Engineer: A lysine on a loop of the target sits between an aspartate and two aromatic rings of my nanobody. The target is the energy transducer TonB from Leeuwenhoekiella.

Target sequence: MKKLFVIALLIFFGNTYAQEGITVSGNALSIREIPPVWPGCSGSEAEKKACFKKQLVNHVVTNFRFPEGYKKGTVKEPVIVDFVINEEGKPQILGVKGGTKPLQEEAKRNIMAIPQMTPGQAGGKPRAIKYSMPFTF

Starting nanobody: QVKLEESGGGLVQAGGSLRLSCAASGSIFSGAIMGWFRQAPGKEREFVADINSVTGITYYADSVKGRFTIYRDNYKNTVYLQMNSLKPEDTAVYYCNAHYRIGGQEYWGQGTQVTVSS

In silico complex, binder last:
Amino acid sequence: MKKLFVIALLIFFGNTYAQEGITVSGNALSIREIPPVWPGCSGSEAEKKACFKKQLVNHVVTNFRFPEGYKKGTVKEPVIVDFVINEEGKPQILGVKGGTKPLQEEAKRNIMAIPQMTPGQAGGKPRAIKYSMPFTF
Amino acid sequence: QVKLEESGGGLVQAGGSLRLSCAASGSIFSGAIMGWFRQAPGKEREFVADINSVTGITYYADSVKGRFTIYRDNYKNTVYLQMNSLKPEDTAVYYCNAHYRIGGQEYWGQGTQVTVSS
């Protein structure tokens, strides 16, 4: 039995299927929200969502750079970046916490390098979509 | 469910070599950073080496640079640690580790003992 539960709790929390561990913030239950579309993603809404998560993970992993002099294994605390993809489809930082200041700066730089997207929508209008993203080192 | 399974540990004389393997089973680790930590008795677990599974970029602890090489199999979720010129100081339990740069998920294997005799 158990409770452990087979269920990959979630996205971006160590499940290898689909970018588990990235928290998407939005108001999906009260107004139909259409998430941003990463350049080159296409297909159904489900396919575009899966493609977005895949592209975001790939972006972060391929563009991350450790600060000069950083020694691996010395910082256990994740950096949490809160950001939006705004009404123009561009990333904007809302806040950052955790880790060290050099790691916070790199996490922010990485997010700000996200390419412009088709913005999210709600009620037929462009809408900023919020994300909360833990970085680990 | 993700599981990491280490193999290749054992007893070896100083100056010798071993190759550790870490196979991930269950879910696929696309985009994961996989590597090795070690822990000697009475000491804190320390970083040894890792590899970014997408870029192939590697990092090594200063104490193992030039002696250890980390690499992965392009067709499997398996990472290897080639350990050459082993020293008694390398004696430890070696743990495979996998994590994503984002998402906070981290996985550990059960560990494999490496003992280097003088």
């Amino acid at each position: 039995m158990k409770k452990l539960f087979v269920i990959a709790l979630l996205i971006f929390f160590g499940n290898t299927y689909a970018q588990e561990g990235i928290t998407v913030s939005g108001n999906a239950l009260s107004i139909r929200e259409i998430p941003p579309v990463w350049p080159g993603c296409s297909g159904s809404e489900a396919e575009k969502k899966a493609c977005f998560k895949k592209q975001l993970v790939n972006h972060v992993v391929t563009n991350f750079r450790f600060p000069e002099g950083y020694k691996k294994g010395t910082v256990k605390e994740p950096v949490i970046v809160d950001f939006v993809i705004n009404e123009e489809g561009k990333p904007q930082i809302l806040g950052v916490k955790g880790g060290t200041k050099p790691l916070q700066e790199e996490a922010k730089r990485n997010i700000m390098a996200i390419p412009q997207m088709t913005p999210g929508q709600a009620g037929g209008k462009p809408r900023a979509i919020k994300y909360s993203m833990p970085f680990t080192f | 469910q993700v599981k990491l399974e280490e193999s290749g540990g054992g007893l070896v004389q100083a100056g010798g070599s071993l190759r550790l393997s870490c196979a991930a089973s269950g879910s696929i680790f696309s985009g994961a950073i996989m590597g090795w930590f070690r822990q000697a008795p009475g000491k804190e677990r320390e970083f040894v080496a890792d590899i970014n599974s997408v870029t192939g970029i590697t990092y090594y602890a200063d104490s193992v640079k030039g002696r250890f090489t980390i690499y992965r199999d392009n067709y499997k979720n398996t990472v290897y640690l080639q350990m050459n010129s082993l020293k008694p100081e390398d004696t430890a339990v070696y743990y495979c580790n996998a994590h994503y740069r984002i998402g906070g998920q981290e996985y550990w294997g059960q560990g494999t003992q490496v003992t280097v005799s003088s």

Analyst: That is K72, numbering each chain sequentially rather than by an antibody scheme. Every structure and outcome here is a model's prediction, plausible but untested.

Engineer: The binder's Y100, in CDR3, hydrogen-bonds through its backbone to target T136. With Y100E, is binding tightened or loosened?

Analyst: Greatly loosened, by the look of the prediction, with no reliable pose. Glutamate could make the same backbone bond, so perhaps the ring supports the loop, or the charge is unwelcome.

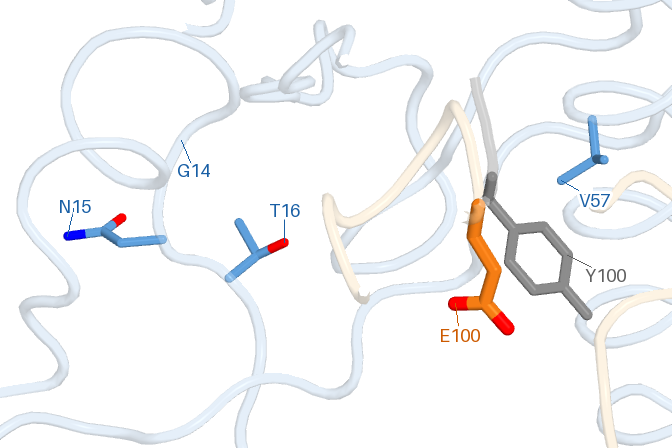
Y100E near target G14, N15, T16 and V57, with the old side chain gray, the new one orange and target residues blue. Each close-up shows one of several predicted models, with close polar atoms joined by dashes; the description keeps to bonds found in a majority of the models.

Engineer: Y107 in CDR3 has no lasting target contact. Would ordering Y107M give me a better binder?

Analyst: No, a roughly equivalent one is predicted. The pose shifts, but methionine also stays off the target. The starting sequence remains the working design.

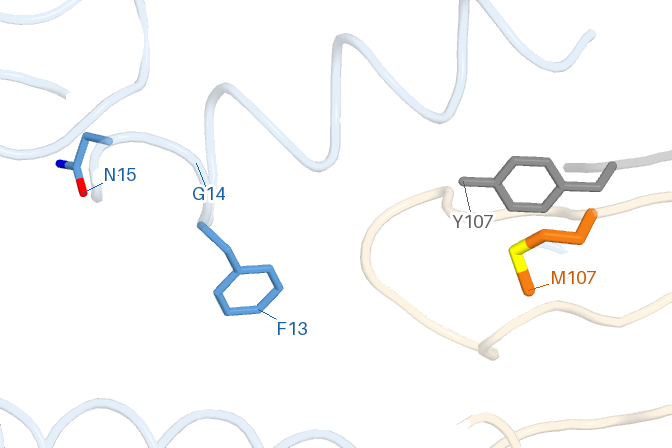
Y107M with target F13, G14 and N15.

Engineer: D50 in CDR2 forms a salt bridge with target K72. Is D50W harmful or helpful to the complex?

Analyst: Very harmful in the model, which finds no convincing arrangement. Tryptophan removes the lysine's countercharge and adds bulk; either could be responsible.

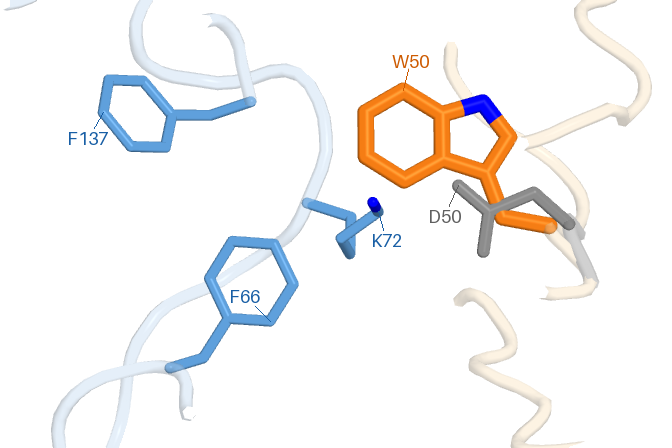
D50W laid onto the earlier pose, with target F66, K72 and F137.

Engineer: G103 in CDR3 makes a backbone-to-backbone hydrogen bond with target P134. Does G103Q tighten or loosen binding?

Analyst: It is predicted to loosen it sharply, leaving the pose uncertain. Lying this close to the target's strand may require glycine's small size or backbone freedom.

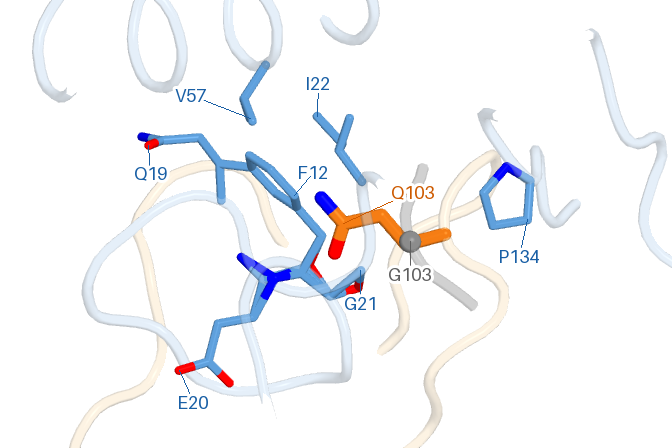
G103Q laid onto the earlier pose, with nearby target residues including I22, V57 and P134.

Engineer: E106 in CDR3 makes no consistent target contact. Would E106Q be a better binder to order?

Analyst: Yes, a far better one is predicted, and it becomes the working design. Q106 stays off the target too, but the pose shifts: binder I33 meets target V61, and binder E44 forms a salt bridge with target K76. The benefit seems indirect, perhaps because removing the charge lets CDR3 settle differently.

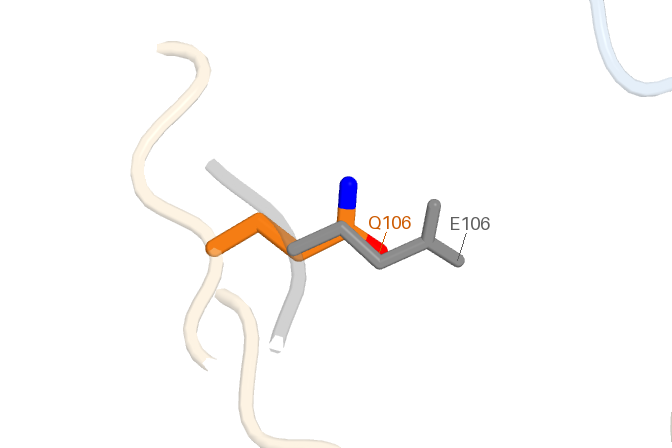
E106Q, with no target residue close enough to draw.

Engineer: F29 in CDR1 rests against V57 on the target's helix. Is F29I harmful or helpful?

Analyst: Helpful, the model says, so it joins E106Q in the working design. I29 has no steady target contact in this variant, which leaves the gain unexplained by contacts.

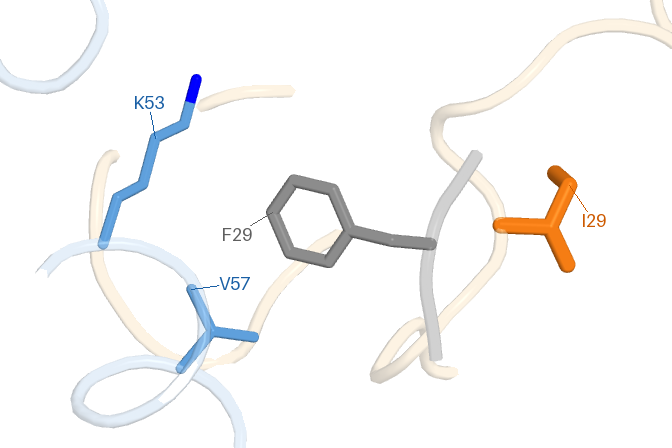
F29I beside target K53 and V57.

Engineer: Y59 in CDR2 lies against target F66 and K72. With Y59L, is binding tighter or looser?

Analyst: Much looser, going by the prediction, although leucine touches the same residues. A flat aromatic ring probably fits a phenylalanine and a lysine better than a branched side chain does.

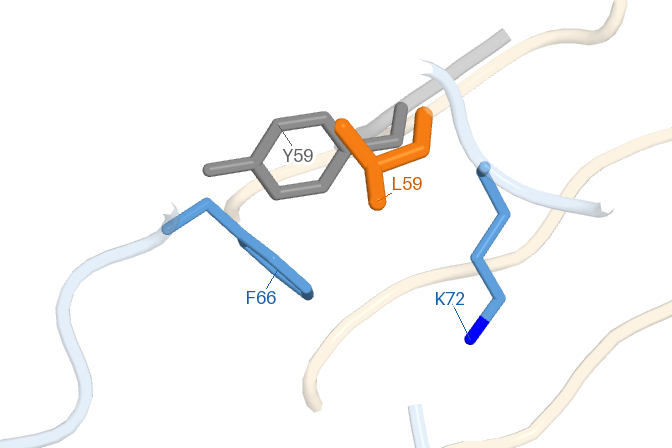
Y59L beside target F66 and K72.

Engineer: I102 in CDR3 nestles among target L56, V57, V60, M133 and F135. Would ordering I102L get me a better binder?

Analyst: No, a far worse one is expected. Leucine keeps those neighbours except V57, and binder H99 loses contact with target T136. Since size and hydrophobicity barely change, this patch appears sensitive to where the side chain branches.

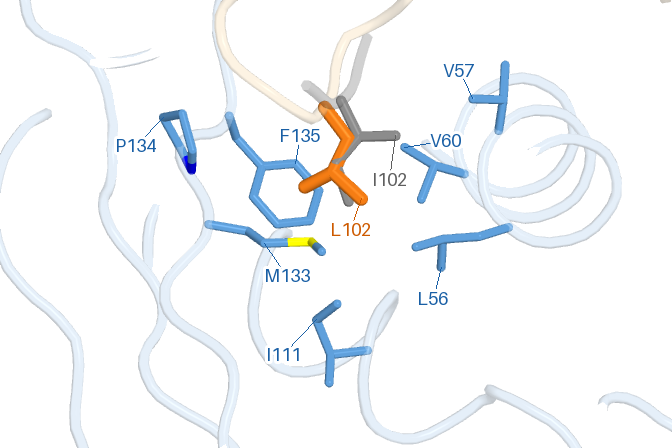
I102L among target L56, V57, V60, I111, M133, P134 and F135.

Engineer: Back to D50 and its salt bridge with target K72. Does D50S harm or help?

Analyst: It does severe harm in the model, and no dependable pose emerges. Small serine fares badly just as bulky tryptophan does, which points to the missing negative charge.

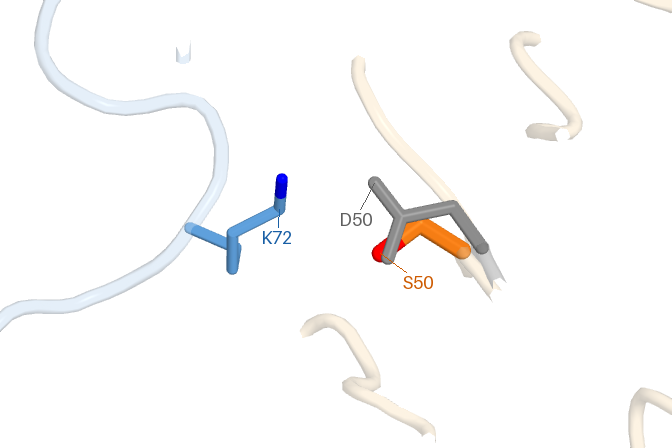
D50S laid onto the earlier pose, with target K72.

Engineer: And Y59N, replacing the ring against target F66 and K72: tightened or loosened?

Analyst: Heavily loosened, the prediction suggests, with no trustworthy placement. Neither hydrophobic leucine nor polar asparagine substitutes, so the broad aromatic face is likely what matters.

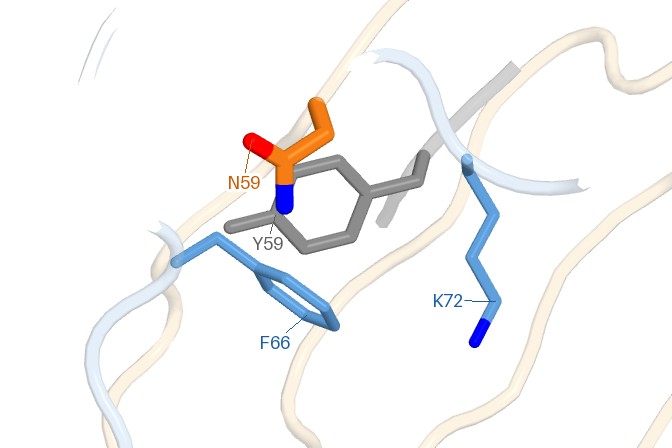
Y59N beside target F66 and K72.

Engineer: I102 occupies that hydrophobic patch between the target's helix and strand. Would I102Y be a better order?

Analyst: No, it is predicted to be much worse, and the model cannot dock it with confidence. Tyrosine is probably too large and polar for a spot where even leucine fits poorly.

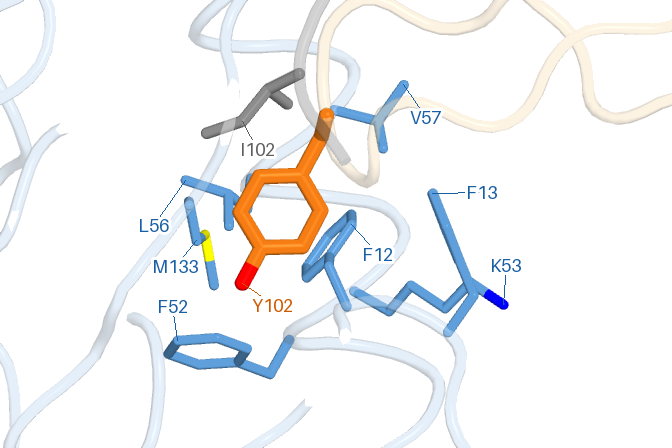
I102Y laid onto the earlier pose, with nearby target residues including F52, L56, V57 and M133.

Engineer: G31 in CDR1 just grazes target V57 and V61. Is G31S harmful or helpful?

Analyst: Strongly harmful, as modelled. Serine brushes the same residues plus N58, which hardly explains the drop. The loop may need a backbone shape that glycine adopts more easily.

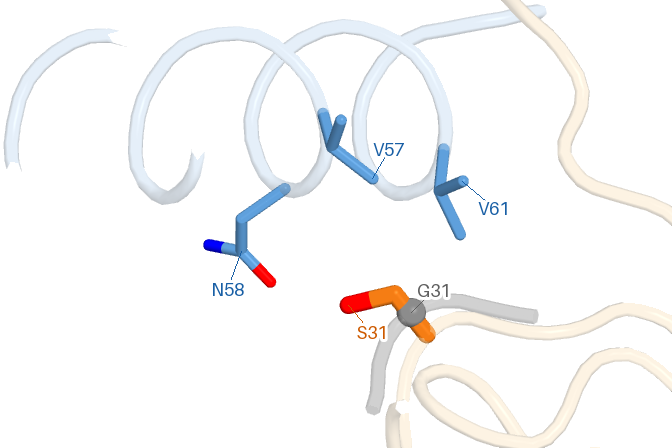
G31S beside target V57, N58 and V61.

Engineer: H99 in CDR3 leans on target T136. With H99N, is binding tightened or loosened?

Analyst: Loosened, by the look of the model. Asparagine adds a hydrogen bond to T136, and binder D50 packs against target K72. However, binder F47 loses target G73 and binder Y59 loses target F66, losses that may outweigh the new bond.

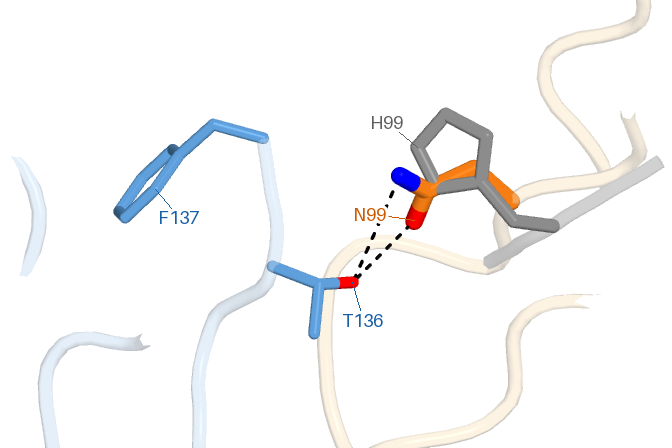
H99N beside target T136 and F137.

Engineer: V54 in CDR2 touches target V61. Would ordering V54Y give me a better binder?

Analyst: No, a worse one is predicted, even though tyrosine reaches T62 as well as V61. The contacts don't explain it; a compact side chain may simply sit better against this helix.

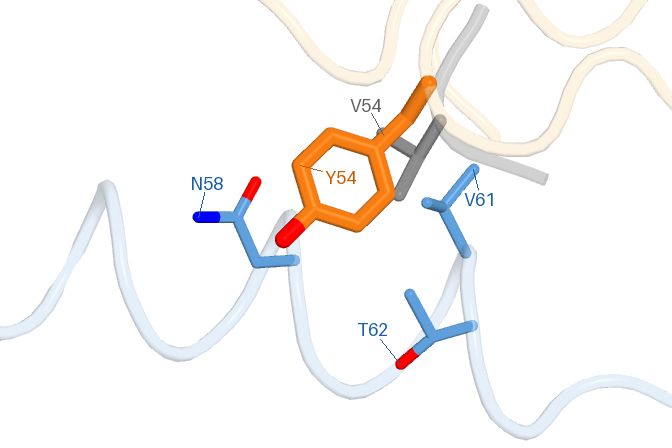
V54Y beside target N58, V61 and T62.

Engineer: Q105 in CDR3 has no stable partner on the target. Is Q105E harmful or helpful?

Analyst: Helpful, by prediction, and the working design takes it on. Glutamate forms a salt bridge with K53 on the target's helix. That likely explains why a negative charge suits this position, while next door at 106, without a steady partner, it is better removed.

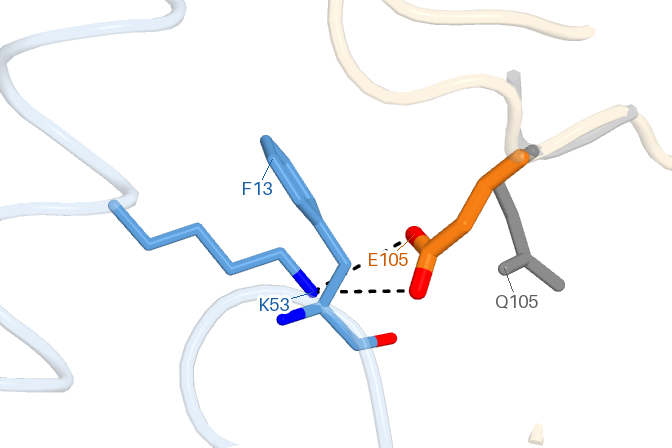
Q105E with target F13 and K53.

Engineer: S30 in CDR1 only brushes target V57. Does S30Y tighten or loosen binding?

Analyst: The prediction is that it loosens it. Tyrosine packs against target N58 and hydrogen-bonds to it, while binder H99 and the Y100 backbone gain hydrogen bonds to target T136. But binder I29, which touches target V57 in the working design, loses that contact, and binder I33 leaves target V61. The ring may push CDR1 off the helix.

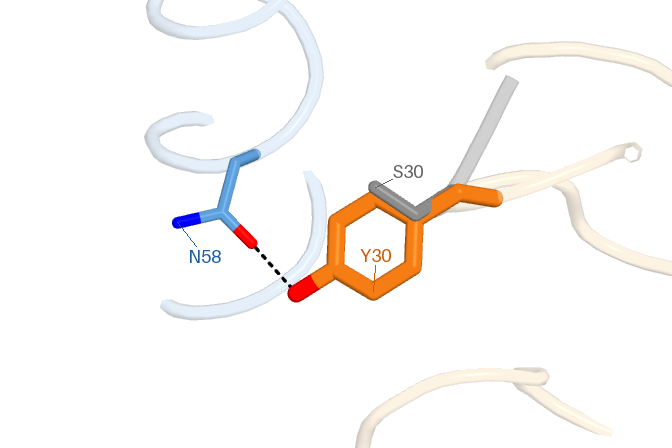
S30Y beside target N58.

Engineer: Which design comes out best overall?

Analyst: The one with F29I+Q105E+E106Q. It is predicted to be far better than the start, with a confidently modelled interface.

Final sequence: QVKLEESGGGLVQAGGSLRLSCAASGSIISGAIMGWFRQAPGKEREFVADINSVTGITYYADSVKGRFTIYRDNYKNTVYLQMNSLKPEDTAVYYCNAHYRIGGEQYWGQGTQVTVSS

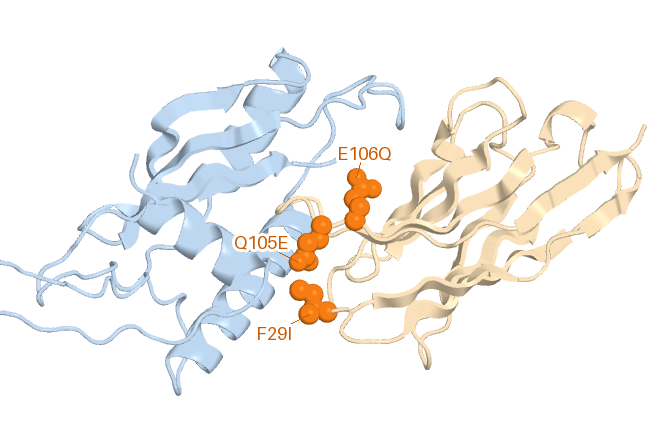
The final complex, with the target pale blue, the binder pale orange and side chains that differ from the start as orange spheres.

Engineer: So what does this target want from a binder?

Analyst: The predictions favor acidic partners for its lysines: binder D50 for K72, E105 for K53 and D62 for K71, though D62 is never varied. They favor aromatic Y59 against target F66 and K72, and isoleucine at 102 against target L56, V60, M133 and F135. Binder R101 and G103 hold the target's T136 and P134 through backbone hydrogen bonds, while I29, I33 and V54 line its helix.

They also favor keeping glycine at binder positions 31 and 103, histidine at 99, tyrosine at 100 and neutral glutamine at 106. They argue against losing the charge at 50, losing the ring at 59, reshaping 102, or putting tyrosine at 30 or 54, where extra contacts still yield a worse predicted binder.